# Supplementary Note: Sequential Mutation of an Antibody Fv Against an Archaeal PRC-Barrel Domain Protein

The target was a PRC-barrel domain-containing protein from Archaea; the sequence used may be a single domain of it. The site combined strand residues (Val27, Asp28, Leu30, Ile31, Glu39, Tyr63), loop residues (Asn32, Glu33, Lys34, Glu58, Glu59, Leu61) and the helical Arg8. It was rich in glutamate, with Lys34 a positive charge among the acids.

Target sequence: MVKLILARQLAGRKLITNDGEEIGRLVDILINEKNGKLETLVVEPNPDNLTMRKMKKEEGLVYIPYTAILAASDYVIVDKKSFM

The binder was an antibody Fv, with its heavy chain (HC) and light chain (LC) each numbered sequentially from the first residue shown.

Starting binder sequence: VH: QVQLVQSGAEVKKPGASVKVSCKASGYTFTHRHINWVRQAPGQGLEWIGVINPMNGMTWLDQKFKDRVTITVDKSTSTAYMELSSLRSEDTAVYYCARLPNRVVPSAYWGQGTLVTVSS VL: EIVLTQSPATLSLSPGERATLSCRASESLLDDDFNYLNWFQQKPGQPPKLLIHAASSLASGVPSRFSGSGSGTDFTLTISSLEPEDFAVYFCQQFGTKIHTFGGGTKVEIK

The predicted pose of the binder on its target:
Amino acid sequence: MVKLILARQLAGRKLITNDGEEIGRLVDILINEKNGKLETLVVEPNPDNLTMRKMKKEEGLVYIPYTAILAASDYVIVDKKSFM
Amino acid sequence: QVQLVQSGAEVKKPGASVKVSCKASGYTFTHRHINWVRQAPGQGLEWIGVINPMNGMTWLDQKFKDRVTITVDKSTSTAYMELSSLRSEDTAVYYCARLPNRVVPSAYWGQGTLVTVSS
Amino acid sequence: EIVLTQSPATLSLSPGERATLSCRASESLLDDDFNYLNWFQQKPGQPPKLLIHAASSLASGVPSRFSGSGSGTDFTLTISSLEPEDFAVYFCQQFGTKIHTFGGGTKVEIK
């Protein structure tokens, strides 16, 4: 319950890389139900971002490891090297 | 491009078991749940259960809890549903499906597997 | 378990008429401004086809004569002017919990 509430609080936030690129918007988080760990960020990509143009897309969405998160506030800051 | 391809039709006697396979392609298998749904001839849709391929965790309708086992093989991107202690009323078309979630508004169904249970 | 009750069981209409199908949930499907209800169409010998996602969002490739409305426990599928290919069975489906359910279906048939 608590982890699900936290995932919903992060939904809709913009993702920015550690070098300042706006890569998209967080739309969902995949959770491991056995242990409550956050596994994967589901991202609606910024179509104008060159990094995201190269990423594999599934129905227009990009999947990034949760471990790429560096910080979360009004924006979700991600480590570019963790998902390229 | 997303495709769910099921194993072929089965004819079984009462008391036997059946195992239906569902091979997924066109997406990363662990990103989405696989549902199992059946439909008896001339009847409505009956949800059986769902599996998270990432960890193998399942949720089953109470009606099937003691007779259904749902599993996955991640290496082949294949889900399985096994129904035991078959009865004539288990005669139905069995579907695997990737149903919509909150963010992905698409559905993909397998072609269906007819299981006929006759004495 | 969340029970979905569809009415009527059978709707006998002519092409060009308006069809109104009801789905009622035993508990609210609304959470965080999102309704966990889908509509499917099924023709004989075919798997179901998604028509409406999240109560009101038209699925890709579905004609605009289909629309969904309602919230919470009361949901409606409307076909503004029936075409010959619309005579089929329609199911609502809830996904508000890990245990999903389908309604019993409404058969739309030629009068």

Each variant was built on the current lead, meaning the best design up to that point, and was compared with it. All structures and effects described here are computed: a structure prediction model's score for the interface, rather than a laboratory measurement, settled each label. Whether any of these designs binds in reality is unknown.

## 1. HC N55D + S106Y

This variant joined a CDR-H2 mutation to a CDR-H3 mutation. The predicted effect was positive and large, and the variant became the current lead. HC Asn55 had hydrogen-bonded to target Asn32 and Glu33 and lain against Lys34. Asp55 contacted all three residues, and its side chain hydrogen-bonded to the backbone of Glu33 and Lys34. HC Ser106 had hydrogen-bonded to Glu59, whereas Tyr106 packed against it. HC His33 also gained a hydrogen bond to Glu33. Attraction between Asp55 and Lys34 may have outweighed the nearby like charge of Glu33, but the two mutations were not separated.

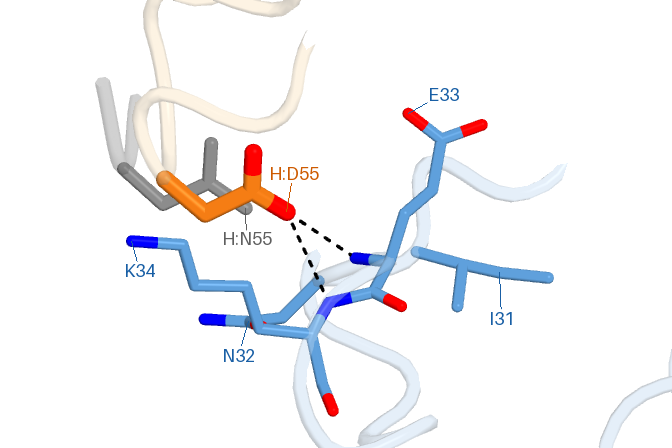
HC N55D with target Ile31, Asn32, Glu33 and Lys34; the old side chain is gray, the new one orange and the target residues blue. Only one of the repeated predictions is pictured each time, with dashes for its possible hydrogen bonds; only those that persist from model to model count as bonds in the text.

## 2. LC D33G

A single CDR-L1 mutation replaced an acidic residue with glycine. Its predicted effect was neutral, so the current lead was kept. Neither LC Asp33 nor Gly33 made a lasting contact with the target. That absence is consistent with the small response, as the removed side chain had no evident role at the interface.

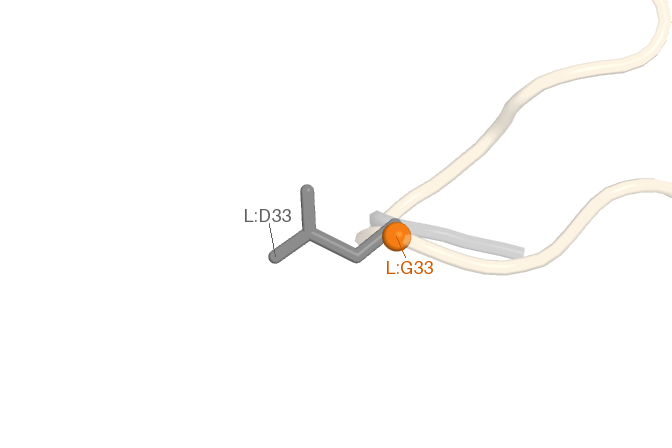
LC D33G, with no target residue close enough to be drawn.

## 3. HC H31F + W59S

Here one mutation fell in CDR-H1 and the other in CDR-H2. Together they had a large negative predicted effect, and the current lead stood. HC His31 had packed against target Leu30 and Tyr63 while hydrogen-bonding to Glu58, and HC Trp59 had covered part of Glu33. The model could not place the variant reliably, so its new contacts cannot be read. Phenylalanine keeps an aromatic ring but cannot supply the side-chain hydrogen bond to Glu58, and serine is much smaller than tryptophan. Either loss could have contributed.

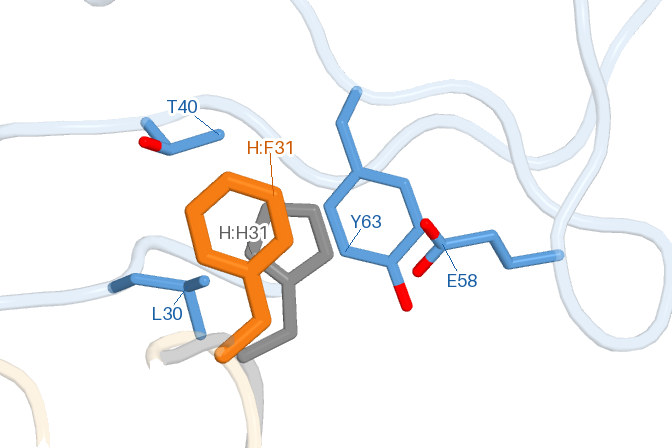
HC H31F, laid onto the earlier design's pose, with target Leu30, Thr40, Glu58 and Tyr63.

## 4. HC D55E + W59L

Both mutations lay in CDR-H2. The predicted effect was strongly negative, and the variant was not carried forward. In the current lead, HC Asp55 touched Asn32, Glu33 and Lys34 and hydrogen-bonded to the backbone of the latter two, while Trp59 packed on Glu33. No dependable placement was predicted for the variant. Glutamate preserves the charge of aspartate but is longer, so the extra length may have suited this tight set of contacts poorly. The simultaneous loss of the tryptophan ring leaves the cause unresolved.

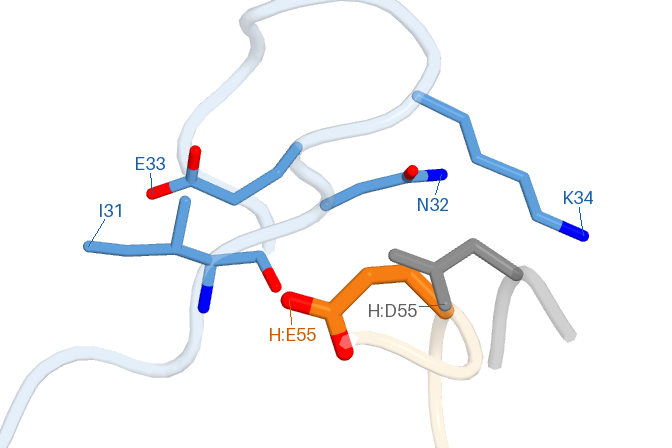
HC D55E with target Ile31, Asn32, Glu33 and Lys34.

## 5. HC D55S + R98F

This pair changed CDR-H2 and CDR-H3. It gave a large negative predicted effect, leaving the current lead in place. HC Asp55 had its contacts with Asn32, Glu33 and Lys34, and HC Arg98 formed a salt bridge with target Glu59. The variant's pose was too uncertain to show what replaced them. Serine and phenylalanine are both uncharged, so the likely common problem was lost electrostatic attraction, although the share due to each mutation is unknown.

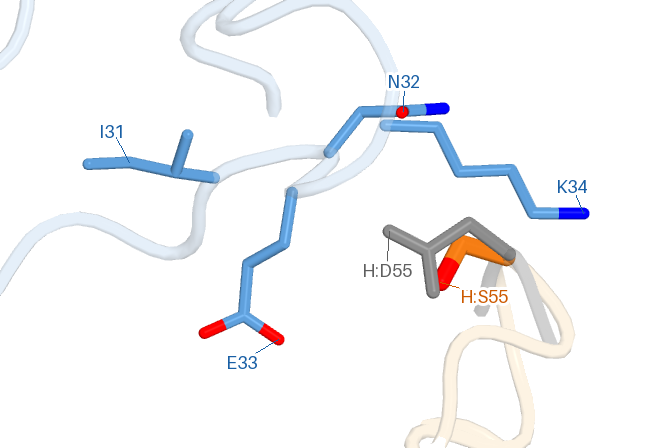
HC D55S, laid onto the earlier design's pose, with target Ile31, Asn32, Glu33 and Lys34.

## 6. HC D55F

This variant tested the CDR-H2 position alone. The predicted effect was negative, again by a large margin, and the current lead did not change. Asp55 had combined hydrogen bonds to the Glu33 and Lys34 backbone with packing on the Asn32–Lys34 loop. Phenylalanine's placement could not be trusted. Its side chain is bulky and nonpolar, and so could not reproduce the hydrogen bonds made by aspartate. With no accompanying mutation, the loss can be assigned to this substitution.

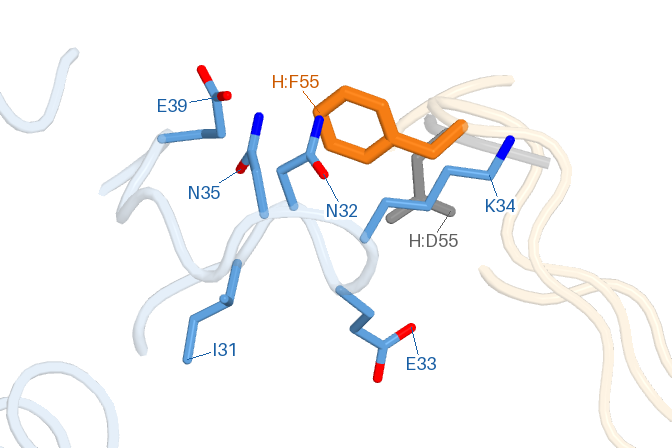
HC D55F, laid onto the earlier design's pose, with target Ile31, Asn32, Glu33, Lys34, Asn35 and Glu39.

## 7. HC Y27A + R98L

One CDR-H1 mutation was paired with one in CDR-H3. A large negative predicted effect followed, and the current lead was retained. HC Tyr27 had made only marginal contact with target Glu58, whereas Arg98 had formed the salt bridge to Glu59. In the variant, neither Ala27 nor Leu98 held a lasting target contact, and the binder was predicted in a different pose. Leucine cannot carry the positive charge needed opposite Glu59, which is a plausible contributor, but the pair does not isolate it.

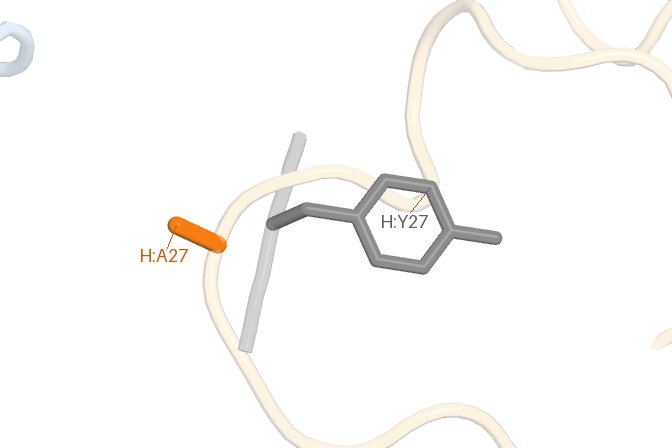
HC Y27A, with the old binder laid onto the new pose and no target residue close enough to be drawn.

## 8. HC H31N + G56N

Asparagine was introduced in both CDR-H1 and CDR-H2. The predicted effect was neutral, and the current lead remained as it was. Asn31 kept the packing of His31 on Leu30 and Tyr63 as well as the hydrogen bond to Glu58. At position 56, glycine and asparagine alike only grazed Lys34. HC Val104 newly packed on Glu59, without a clear overall benefit. The retained contacts suggest that a polar side chain at HC 31 can serve without being histidine.

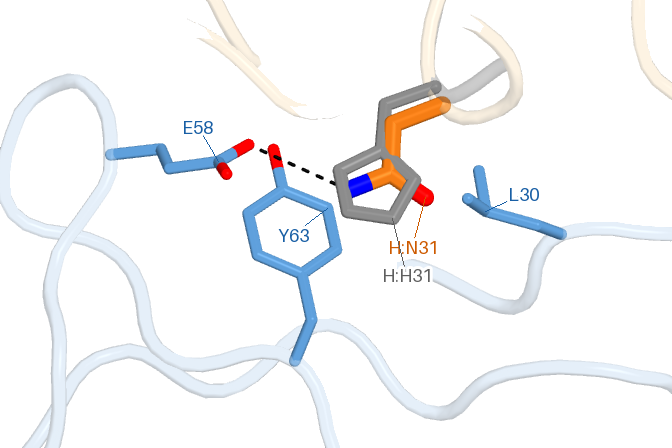
HC H31N with target Leu30, Glu58 and Tyr63.

## 9. HC G56R

Arginine replaced glycine in CDR-H2. The predicted effect was negative and large, so the variant was set aside. Gly56 had sat beside target Lys34 with little contact. The model gave no trustworthy position for Arg56. Its long, positively charged side chain would be poorly matched to a neighboring lysine, so repulsion, bulk or both may explain the result.

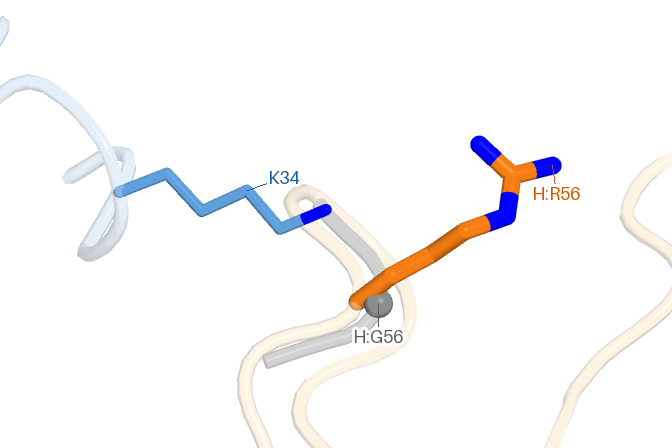
HC G56R, laid onto the earlier design's pose, with target Lys34.

## 10. HC R98T

This variant altered only the CDR-H3 arginine. The predicted effect was negative, and large, with the current lead unchanged. Arg98 had formed a salt bridge with target Glu59. Threonine is polar but uncharged, so it could not restore that pairing, and the complex was no longer placed with confidence. As a lone substitution, it ties the predicted loss directly to this position.

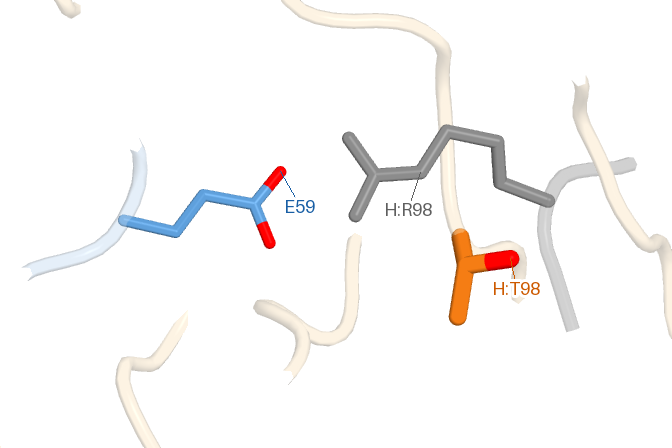
HC R98T with target Glu59.

## 11. LC D31S

A CDR-L1 aspartate was changed to serine. The predicted effect was positive, and this variant became the current lead. Neither Asp31 nor Ser31 made a lasting target contact. HC Val104 now packed on Glu59, but the same contact had appeared in the H31N + G56N variant without a clear gain. The contacts therefore do not explain the improvement.

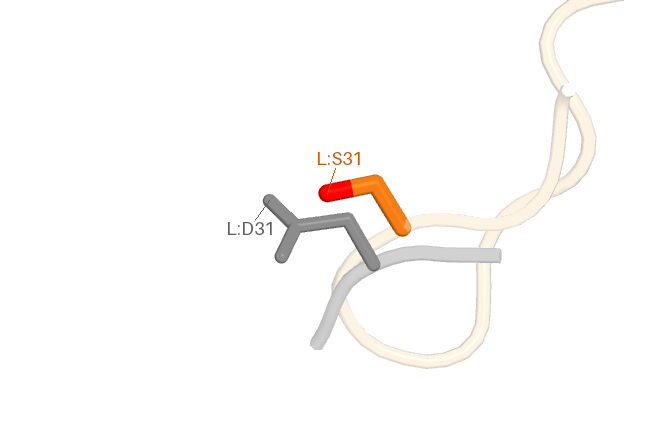
LC D31S, with no target residue close enough to be drawn.

## 12. HC D55Y + M57E

Two CDR-H2 positions were altered together. The predicted effect was sharply negative, and the current lead held. Asp55 had engaged Asn32, Glu33 and Lys34, while HC Met57 had packed on Glu33 and Lys34. The variant lacked a reliable pose. Tyrosine is far bulkier than aspartate and lacks its charge, while Glu57 would bring a negative charge near Glu33. Both are possible causes that this pair cannot separate.

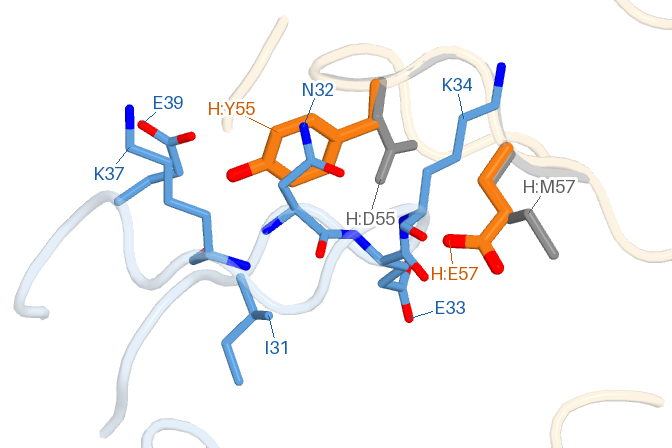
HC D55Y and M57E, laid onto the earlier design's pose, with target Ile31, Asn32, Glu33, Lys34, Lys37 and Glu39.

## 13. HC Y106I + LC G96K

This variant combined mutations in CDR-H3 and CDR-L3. The predicted effect was positive, and it replaced the current lead. Ile106 packed on target Glu59, as Tyr106 had done, while HC Tyr108 lost its hydrogen bond to the same glutamate. Neither Gly96 nor Lys96 in LC made a lasting contact. The added positive charge might favor the acidic surface at longer range, but the contacts do not show this, and the gain cannot be divided between the mutations.

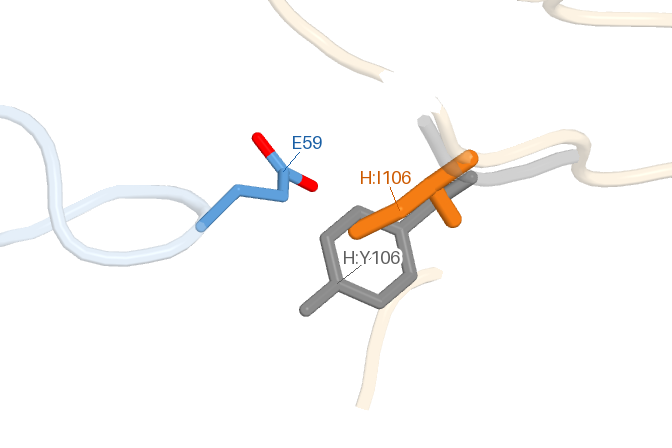
HC Y106I with target Glu59.

## 14. HC H33N + M54S

These mutations lay in CDR-H1 and CDR-H2. The predicted effect was negative, though not among the largest losses, and the current lead stayed. His33 had hydrogen-bonded to target Glu33, but Asn33 made no lasting contact. Met54 had packed on Asn32 and Glu39, whereas Ser54 hydrogen-bonded to Glu39. HC Asn52 also lost its hydrogen bond to Glu33, and Asp55 no longer packed on Asn32. Serine's smaller side chain probably covered less of the surface, an exchange its new hydrogen bond did not offset.

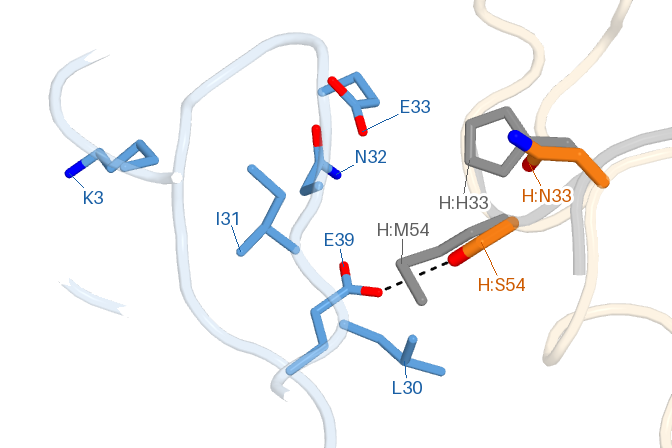
HC M54S and H33N with target Lys3, Leu30, Ile31, Asn32, Glu33 and Glu39.

## 15. HC R102T + LC K98L

One mutation was in CDR-H3, the other in CDR-L3. The predicted effect was negative and large, and the variant was not adopted. HC Arg102 had no lasting target contact, but LC Lys98 formed a salt bridge with target Glu33. The variant could not be placed reliably. Uncharged leucine cannot maintain that salt bridge, which offers a likely reason, although the loss of Arg102 may also have mattered.

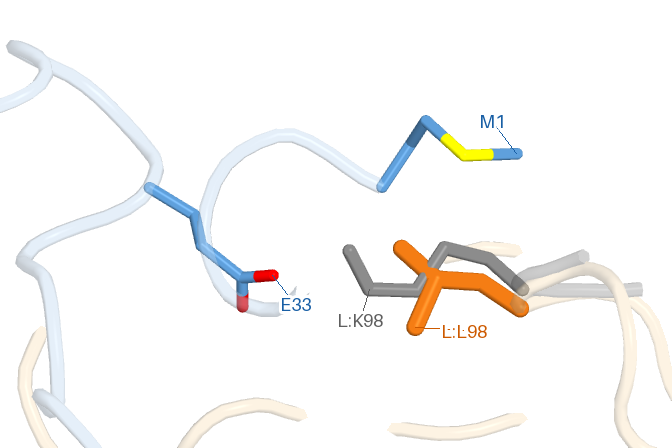
LC K98L, laid onto the earlier design's pose, with target Met1 and Glu33.

## 16. HC V104I

Isoleucine replaced valine in CDR-H3. The predicted effect was neutral, and the current lead was unchanged. Val104 had packed on target Glu59; Ile104 did so too and also reached Leu61. The two side chains are similar in character, and the slightly larger one brought no clear predicted advantage from its extra contact.

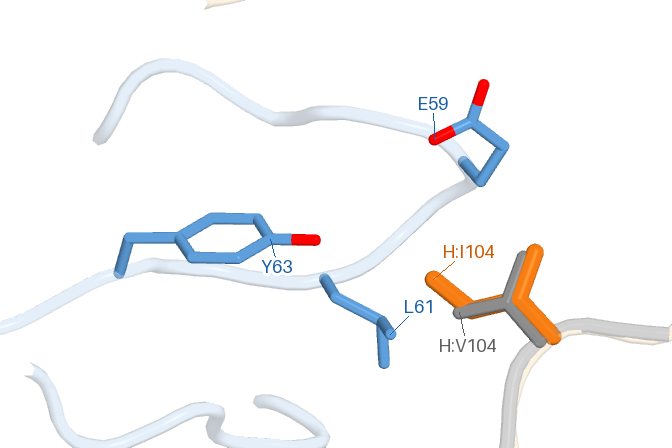
HC V104I with target Glu59, Leu61 and Tyr63.

## Final design

The best design overall was the variant HC Y106I + LC G96K. Relative to the start it carried HC N55D and S106I with LC D31S and G96K, and its predicted improvement was large.

Final binder sequence: VH: QVQLVQSGAEVKKPGASVKVSCKASGYTFTHRHINWVRQAPGQGLEWIGVINPMDGMTWLDQKFKDRVTITVDKSTSTAYMELSSLRSEDTAVYYCARLPNRVVPIAYWGQGTLVTVSS VL: EIVLTQSPATLSLSPGERATLSCRASESLLSDDFNYLNWFQQKPGQPPKLLIHAASSLASGVPSRFSGSGSGTDFTLTISSLEPEDFAVYFCQQFKTKIHTFGGGTKVEIK

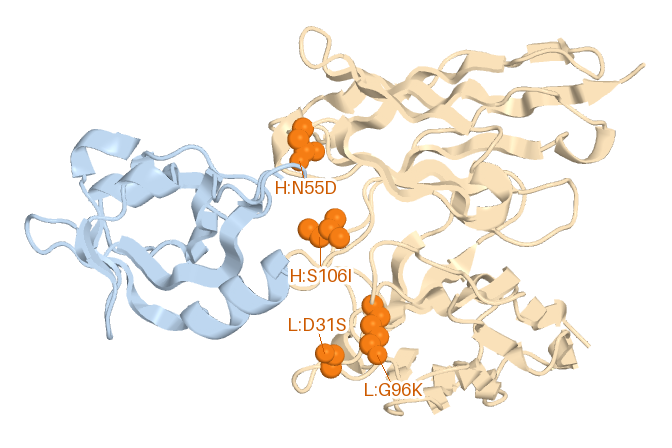
The whole final complex, with the target pale blue, the binder pale orange and the side chains that differ from the start shown as orange spheres.

## What this target wants from a binder

The predictions favor a binder that answers the glutamates with well-placed positive charge. HC Arg98 opposite Glu59 is the clearest case: threonine alone was strongly unfavorable, and phenylalanine and leucine also failed in pairs. LC Lys98 opposite Glu33 appears similar, though it was tested only alongside R102T.

At HC 55, the predictions favor a compact acid against the Asn32–Lys34 loop. Phenylalanine failed alone; glutamate, serine and tyrosine failed only in company, so their individual costs are less certain. Next to it, HC 56 should stay small or modest: asparagine was tolerated alongside H31N, but arginine beside Lys34 was not.

HC 31 needs a side chain that can both pack on Leu30 and Tyr63 and hydrogen-bond to Glu58, as histidine and asparagine did. Trp59, Met57, Met54 and His33 in HC are best kept provisionally, since each was changed only in combination. Around Glu59, HC 104 accepts valine or isoleucine, and HC 106 appeared in improved designs as tyrosine and then isoleucine, each time with a partner mutation.

The LC D31S gain shows that a position without direct contact can still matter to the prediction, for reasons the contacts leave open. Above all, the predictions advise against removing the positive charge opposite Glu59, placing bulky aromatics at HC 55, or adding a long positive side chain beside Lys34.